The target was the chloroplastic ATP synthase epsilon chain from Streptophyta.

Target sequence: MSFQVRIIAPNGIIWDSEAEEIILSTNTGKIGVLTNHTSLLTGLDIGTIRIRALNNQWNTLALMSGFAVIKDNVATIIVSEAENGANIKSEEAQTQLEEAKSYFNTAKGTKNEVEANLAVKRAETRLKASQNL

Starting binder sequence: DDEDDDDKFFFDLDFFFELVDLIEKLIDAFFDQGDDNDELKELKRQLKRKIRQLKEAAKRHDGGDNKDTFKDIEDIFEEIFDGVDKFIDKRR

Here is the predicted structure of the unmutated complex.
């Protein structure tokens, strides 16, 4: 019927609720998890998690790097950072994305390029989460 | 039998060491929120011991012994996650 989803980061417990489905963004692609999913351990890259609640509404959170364990109808997700999309103002996220893209353009071809590219990925993820995408 | 096993299988140990460091930092930060509960303190100690076991298991199996290495790592991760779930359940 449902399973527990817990998202934990150093700044606290970001999510702790039942769900009917989650969609994880892994290094190899998106995976969907339903009740009674087989045991799974996976790494997570920068991306969103989408959570379908018992009322059939979707919630989207921004996750930085981490990993997830699915076992016995519990999905436990431990990440370096997580933000509930509902707490992200889309206008601010859009502005931050434009700033990250501008910085990346100046960092391209320098030793800072990798860091700047990661900043763009983080900002894109936060924007997607704020839009519940 | 043309199953394409990725050569990247060995690179997963470096990935796991980075994630283990994240877990340890998370446990320290999360469990240092000023709780005086003896049960929570004991759980934190057990989790840190399991993290040490995880690091040792990863070192024992570095290189070409993929099946045993990932099995041991997966089992310890599941124990750590079970402990985190218990901590959340006991926290008020």
């Amino acid at each position: 019927m449902s399973f527990q989803v817990r998202i934990i980061a150093p700044n606290g417990i970001i999510w702790d609720s039942e769900a009917e489905e989650i969609i994880l963004s892994t290094n190899t692609g998106k995976i969907g998890v339903l009740t009674n999913h087989t045991s799974l351990l996976t790494g997570l890259d920068i991306g969103t998690i989408r959570i379908r609640a018992l009322n059939n509404q979707w919630n989207t959170l921004a996750l930085m790097s981490g990993f997830a364990v699915i076992k016995d109808n519990v999905a436990t997700i431990i990440v370096s950072e997580a933000e509930n999309g509902a707490n992200i103002k889309s206008e601010e996220a859009q502005t931050q994305l434009e700033e990250a893209k501008s910085y990346f353009n100046t960092a391209k071809g320098t030793k800072n390029e990798v860091e700047a590219n990661l900043a763009v990925k983080r900002a894109e993820t936060r924007l997607k989460a704020s839009q519940n995408l | 039998d043309d199953e394409d096993d990725d050569d990247k299988f060995f690179f997963d140990l470096d990935f796991f060491f980075e994630l283990v460091d994240l877990i340890e930092k998370l446990i320290d930060a999360f469990f240092d929120q000023g709780d005086d509960n003896d049960e929570l303190k004991e759980l934190k100690r057990q989790l840190k011991r399991k993290i040490r076991q995880l690091k040792e298991a990863a070192k024992r199996h570095d290189g070409g012994d993929n099946k045993d290495t990932f099995k041991d790592i997966e089992d310890i991760f599941e124990e750590i996650f079970d402990g985190v779930d218990k901590f959340i359940d006991k926290r008020r």

All structures and binding outcomes described here were predicted by computation, and none was measured.

The first variant changed alanine 29 to asparagine in the binder's second helix. The predicted complex was more stable, and the swap was kept. The starting binder had no reliable placement on the target, whereas this one settled with Asn29 grazing the target's loop residue Pro10. So light a contact did not readily explain the gain.

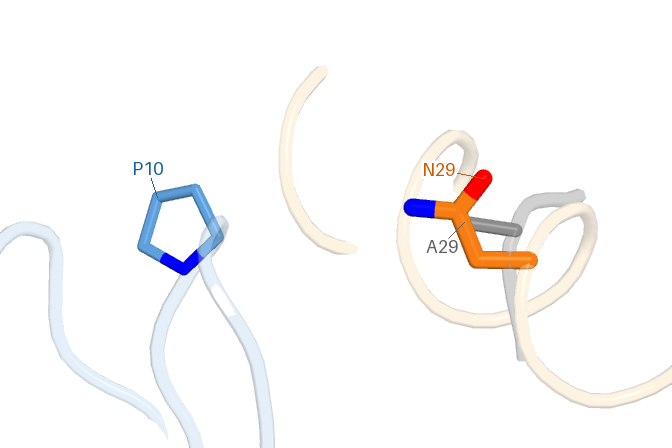
Alanine 29 to asparagine near target Pro10, with the old side chain gray, the new one orange and target residues blue. Here and below, any dashes link polar atoms that lie close in one sampled model; the discussion ignores those that don't recur across predictions.

The next variant combined isoleucine 88 to glutamate, in the fourth helix, with arginine 92 to threonine, at the chain's end. On this prediction, binding would be far weaker, and both swaps were dropped. Ile88 had packed against target Arg6 and Ile8, while Arg92 had no lasting contact. The variant could not be placed with confidence. A charge at a nonpolar contact was a plausible cause, although the swaps were not tested separately.

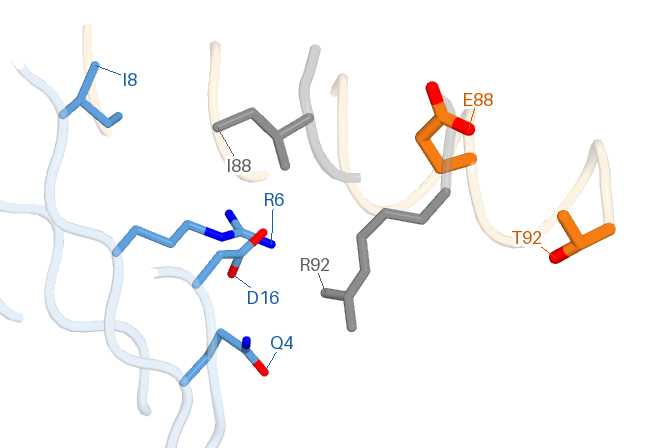
Isoleucine 88 to glutamate and arginine 92 to threonine, overlaid on the earlier pose near target Gln4, Arg6, Ile8 and Asp16.

With leucine 26 to isoleucine, in the second helix, predicted affinity stayed about the same, and leucine was retained. Leu26 had rested on target Ile8 and Ile78. Isoleucine reached Ala9 and Pro10 as well, but the binder's Phe30 lost Ile8. Either branched hydrocarbon apparently suited this nonpolar surface.

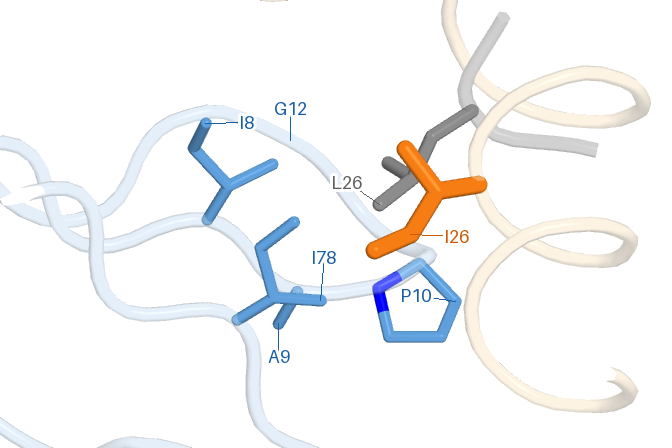
Leucine 26 to isoleucine beside target Ile8, Ala9, Pro10 and Ile78.

After phenylalanine 9 to serine, in a binder loop, modeled binding remained comparable, and the swap was left out. Neither side chain touched the target consistently, although the neighboring Phe10 gained a contact with target Leu41.

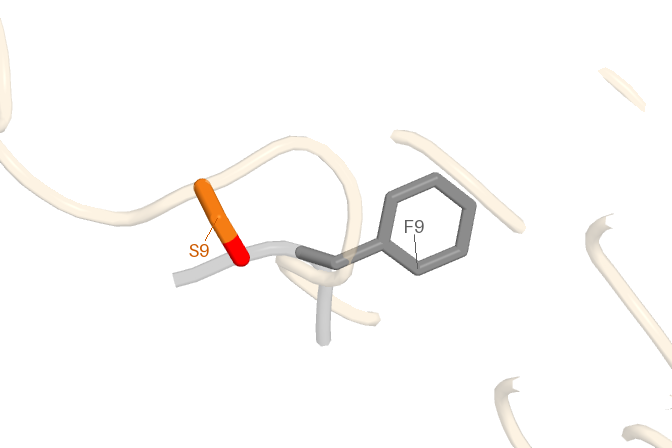
Phenylalanine 9 to serine, with no target residue close enough to be drawn.

At the same position, phenylalanine 9 to tyrosine seemed not to matter for predicted binding, so Phe9 stayed. Tyrosine brushed target Leu41, where phenylalanine had made no steady contact. The tolerance of both a small polar residue and a large ring suggested that this position contributed little.

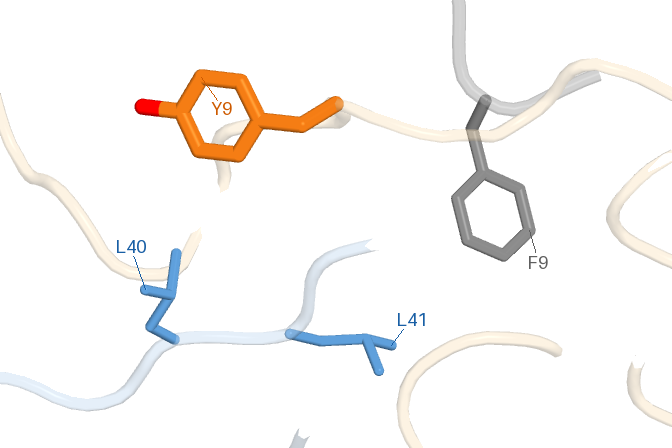
Phenylalanine 9 to tyrosine near target Leu40 and Leu41.

Glutamate 74 to valine and aspartate 85 to leucine were made together in the fourth helix. For predicted binding, the pair was highly detrimental and was discarded. Glu74 had only skimmed target Leu41, but Asp85 had formed a salt bridge with target Arg6 and had both hydrogen-bonded to and packed against Thr76. The variant had no dependable pose. Leucine can make neither polar interaction, which may explain the loss, though Val74 could have contributed.

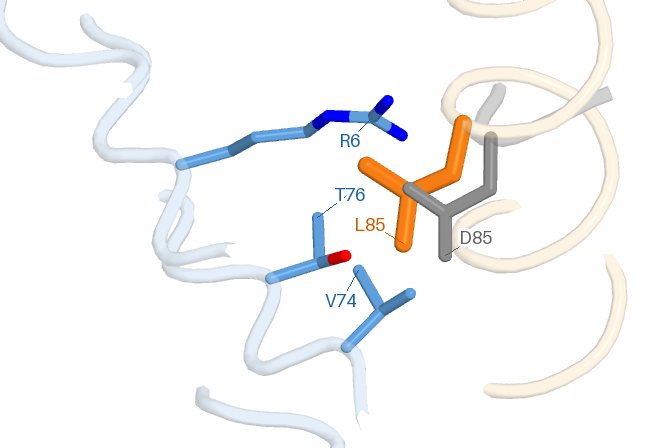
Aspartate 85 to leucine, overlaid on the earlier pose near target Arg6, Val74 and Thr76.

Following phenylalanine 77 to methionine, also in the fourth helix, the modeled complex was more stable, and this became the best design so far. Both side chains packed against target Leu41, and the binder's Phe30 lost its contact with Ile8. Flexible methionine may have fitted more easily than a rigid ring, but the contacts alone did not show why.

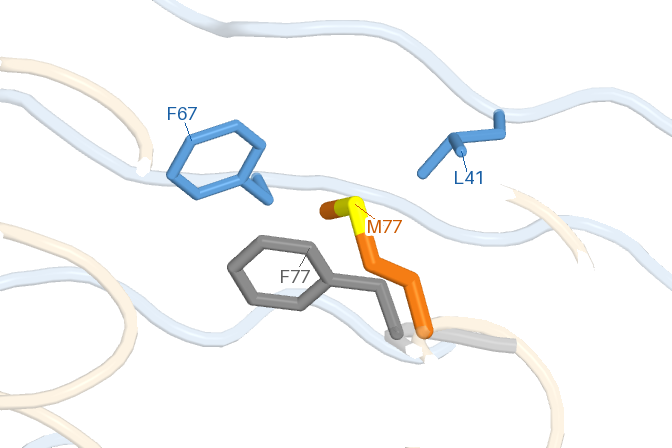
Phenylalanine 77 to methionine beside target Leu41 and Phe67.

Leucine 22 to methionine, in the second helix, would make binding little different on this prediction, and it was not adopted. Methionine preserved leucine's packing on target Pro10, Ile78 and Val79 and added Ser80. Elsewhere, the binder's Phe15 gained target Ser65, while its Arg92 approached the like charge of Arg6. A similarly sized nonpolar residue appeared to serve equally well.

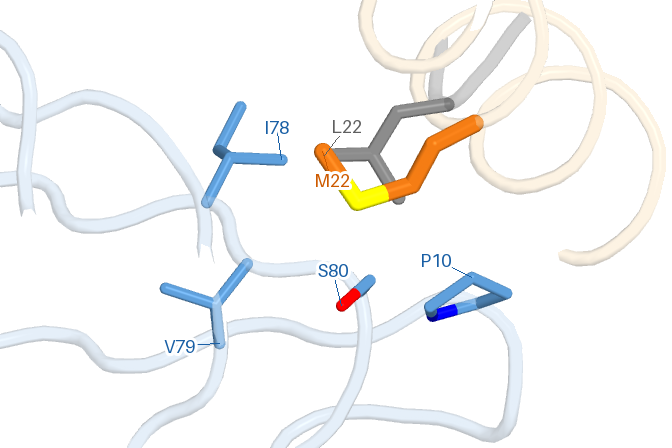
Leucine 22 to methionine among target Pro10, Ile78, Val79 and Ser80.

For the leucine 19 to phenylalanine variant, predicted affinity went up, and the swap was carried forward. This second-helix position lay against target Phe67 both before and after, while the binder's Phe9 lost a contact with Thr42. A broad aromatic ring probably made a better partner for the target's own ring than leucine had.

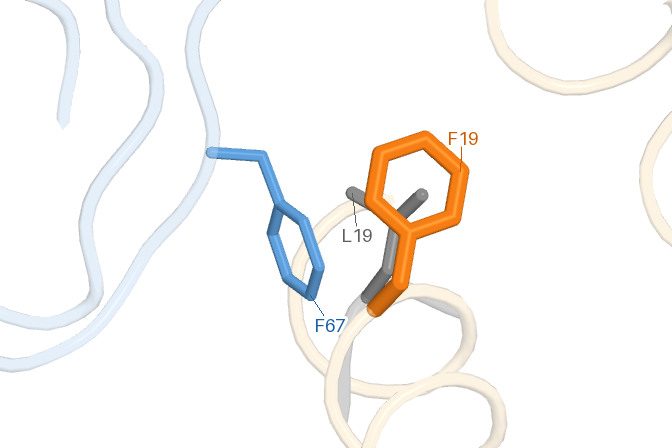
Leucine 19 to phenylalanine beside target Phe67.

After asparagine 66 to threonine and aspartate 85 to asparagine, both in the fourth helix, computed binding improved, and both were kept. Position 66 had no steady target contact in either form. Asn85 replaced the salt bridge to target Arg6 with a hydrogen bond and maintained the bonding and packing at Thr76, while the binder's Leu26 lost Ile8. A negative charge at 85 thus appeared dispensable, but neither swap could be credited alone.

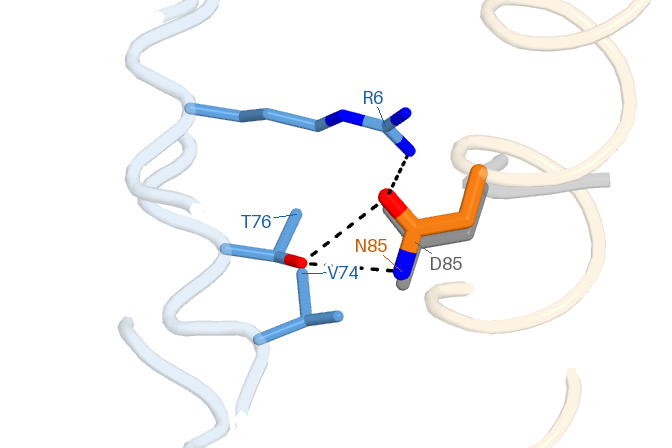
Aspartate 85 to asparagine near target Arg6, Val74 and Thr76.

Leucine 22 to glycine seemed to hurt predicted binding and was rejected. Leucine's packing on target Pro10, Ile78 and Val79 dwindled to a faint touch on Pro10. Nearby binder contacts shifted, with Phe19 gaining Gly66 and Ile78, and Leu26 exchanging Ala9 for Ile8. These apparently could not replace the missing side chain, and glycine may also have loosened the helix.

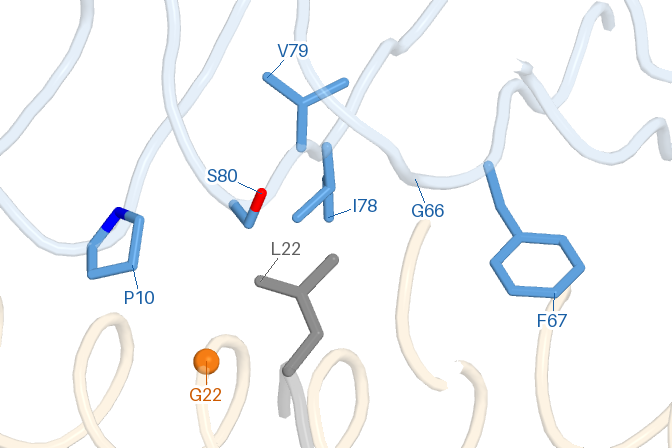
Leucine 22 to glycine near target Pro10, Ile78 and Val79.

Leucine 22 to lysine was strongly detrimental in the binding prediction, so Leu22 remained. Lysine left the patch formed by target Pro10, Ile78 and Val79 and packed only against Ser80. The binder's Lys25 also lost Pro10, and Leu26 lost Ile78, despite some new contacts elsewhere. The cost of burying a charge probably kept lysine out and disturbed its neighbors.

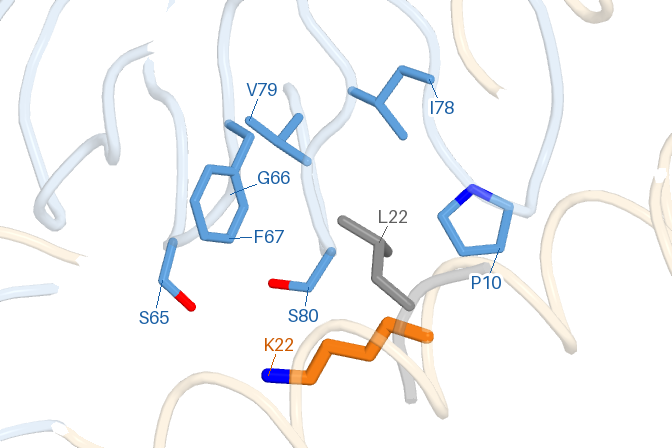
Leucine 22 to lysine near target Pro10, Ile78, Val79 and Ser80.

Following leucine 26 to aspartate, the predicted complex was much less stable, and the swap was set aside. Leucine had packed on target Ala9, Pro10 and Ile78, whereas aspartate only grazed the first two. The binder's Leu22 lost Ile78 and Lys25 lost Pro10, although Phe19 gained Gly66 and Ile78. A short, charged side chain seemed poorly suited to a surface that had accepted both leucine and isoleucine.

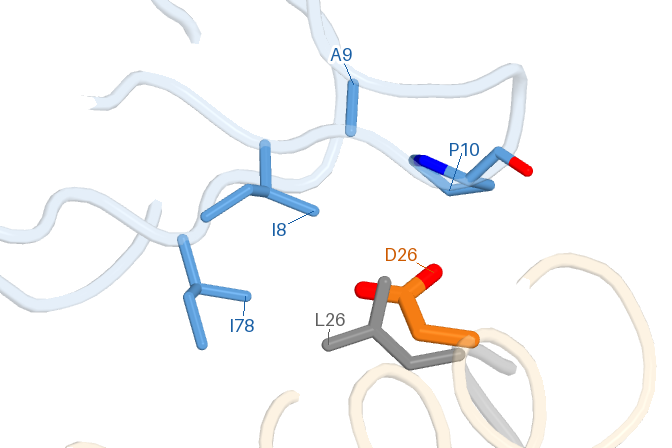
Leucine 26 to aspartate near target Ile8, Ala9, Pro10 and Ile78.

Another variant paired phenylalanine 19 to leucine with arginine 92 to histidine. On this prediction, binding would be weaker, and neither swap was kept. Leu19 still packed on target Phe67. Arg92, which by now formed a salt bridge with target Asp16 while lying near the repelling Arg6, gave way to a histidine hydrogen-bonded to Asp16. The binder's Leu26 lost Ala9, and Asn85 lost its packing on Thr76. Since position 19 had earlier favored phenylalanine, its reversal was the likelier cause.

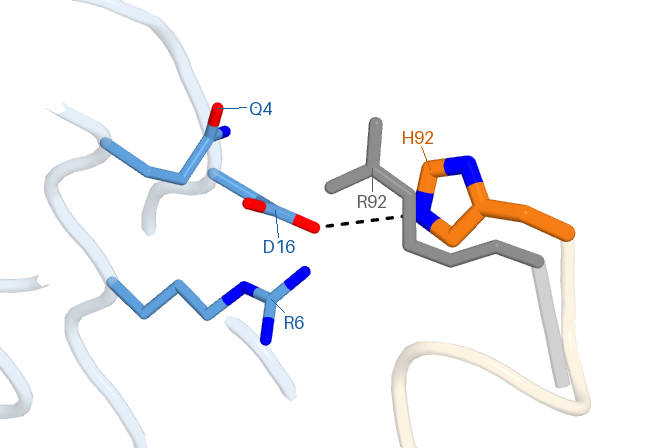
Arginine 92 to histidine near target Gln4, Arg6 and Asp16.

With arginine 92 to glutamine alone, predicted affinity was essentially unchanged, and arginine stayed. Glutamine hydrogen-bonded to target Asp16, and the binder's Leu26 again lost Ala9. Removing the charge ended both the salt bridge with Asp16 and the repulsion from Arg6, effects that may have roughly canceled.

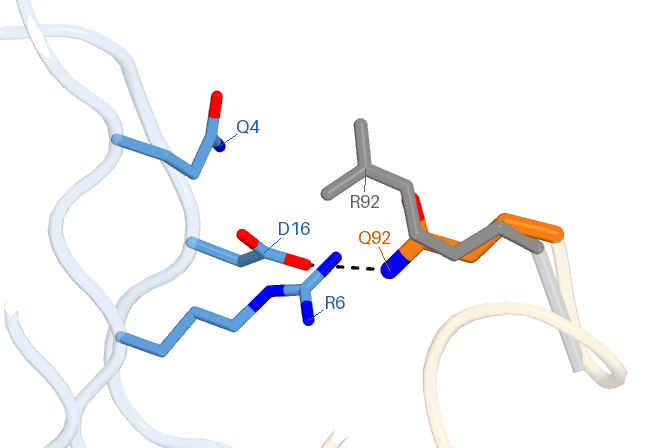
Arginine 92 to glutamine near target Gln4, Arg6 and Asp16.

After phenylalanine 15 to alanine, in the second helix, modeled binding improved, giving a new best design so far. Phe15 had packed against target Gly43 and Phe67, and alanine kept only Phe67. However, the binder's Phe19 gained Ile78, and Phe10 reached the target's loop residues Asn27 and Thr28. Removing a bulky ring may have let the surrounding residues settle more comfortably.

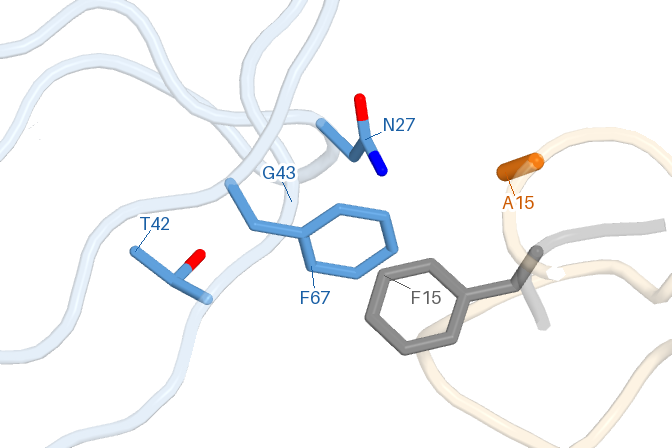
Phenylalanine 15 to alanine near target Asn27, Thr42, Gly43 and Phe67.

Aspartate 2 to valine together with phenylalanine 10 to leucine, both in binder loops, seemed not to matter for predicted binding, and neither was adopted. Position 2 had no lasting target contact either way. Leu10 gave up the packing on target Asn27 and Thr28, suggesting that those contacts were worth little.

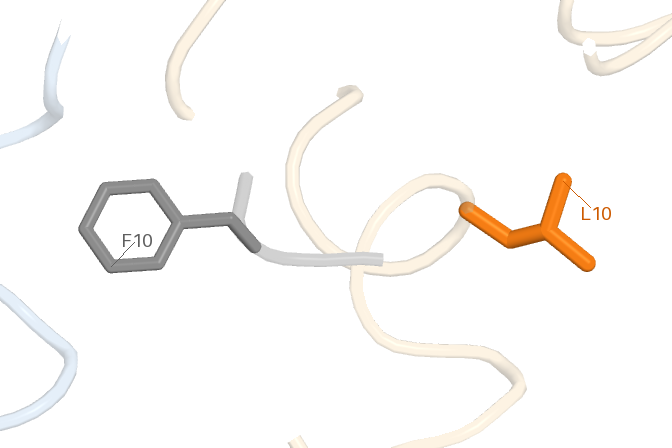
Phenylalanine 10 to leucine, with no target residue close enough to be drawn.

The best design overall therefore carried Ala15, Phe19, Asn29, Thr66, Met77 and Asn85. It had a confidently modeled interface and was predicted to bind far better than the starting binder.

Final binder sequence: DDEDDDDKFFFDLDAFFEFVDLIEKLIDNFFDQGDDNDELKELKRQLKRKIRQLKEAAKRHDGGDTKDTFKDIEDIMEEIFDGVNKFIDKRR

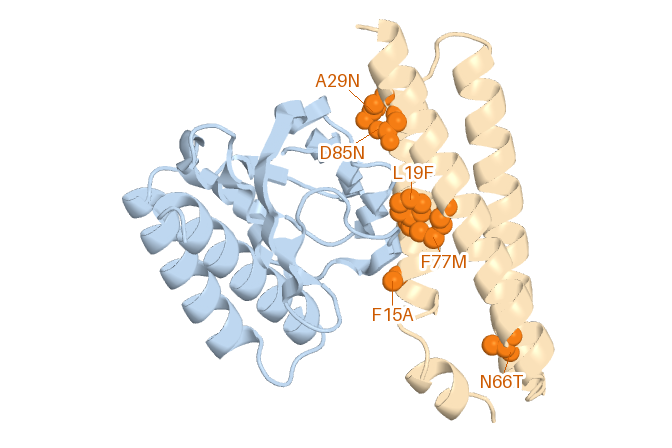
The whole final complex, with the target pale blue, the binder pale orange and the side chains that differ from the start as orange spheres.

The predictions favored two binder helices presenting nonpolar side chains to the target's strands and the loop at Pro10. Around target Ile8, Pro10, Ile78 and Val79, they favored leucine or methionine at binder position 22 and leucine or isoleucine at 26. Around target Phe67 and Leu41, they preferred a small residue at 15, an aromatic ring at 19 and methionine at 77. Binder Phe16, Ile23, Phe30, Phe81, Val84 and Ile88 completed this surface, although none was varied on its own.

Polar partners suited the edges. In the final model, binder Asn29 hydrogen-bonded to the backbone of target Pro10, and Asn85 to Arg6 and Thr76, while Asp82, Asp89 and Arg92 formed salt bridges with target Lys71, Arg6 and Asp16, respectively. The binder's loop positions 2, 9 and 10 appeared tolerant, and 92 accepted glutamine. The predictions argued most clearly against lysine or glycine at 22 and aspartate at 26. Less certainly, because the evidence came from paired swaps, they also argued against a charge at 88 or a side chain unable to hydrogen-bond at 85.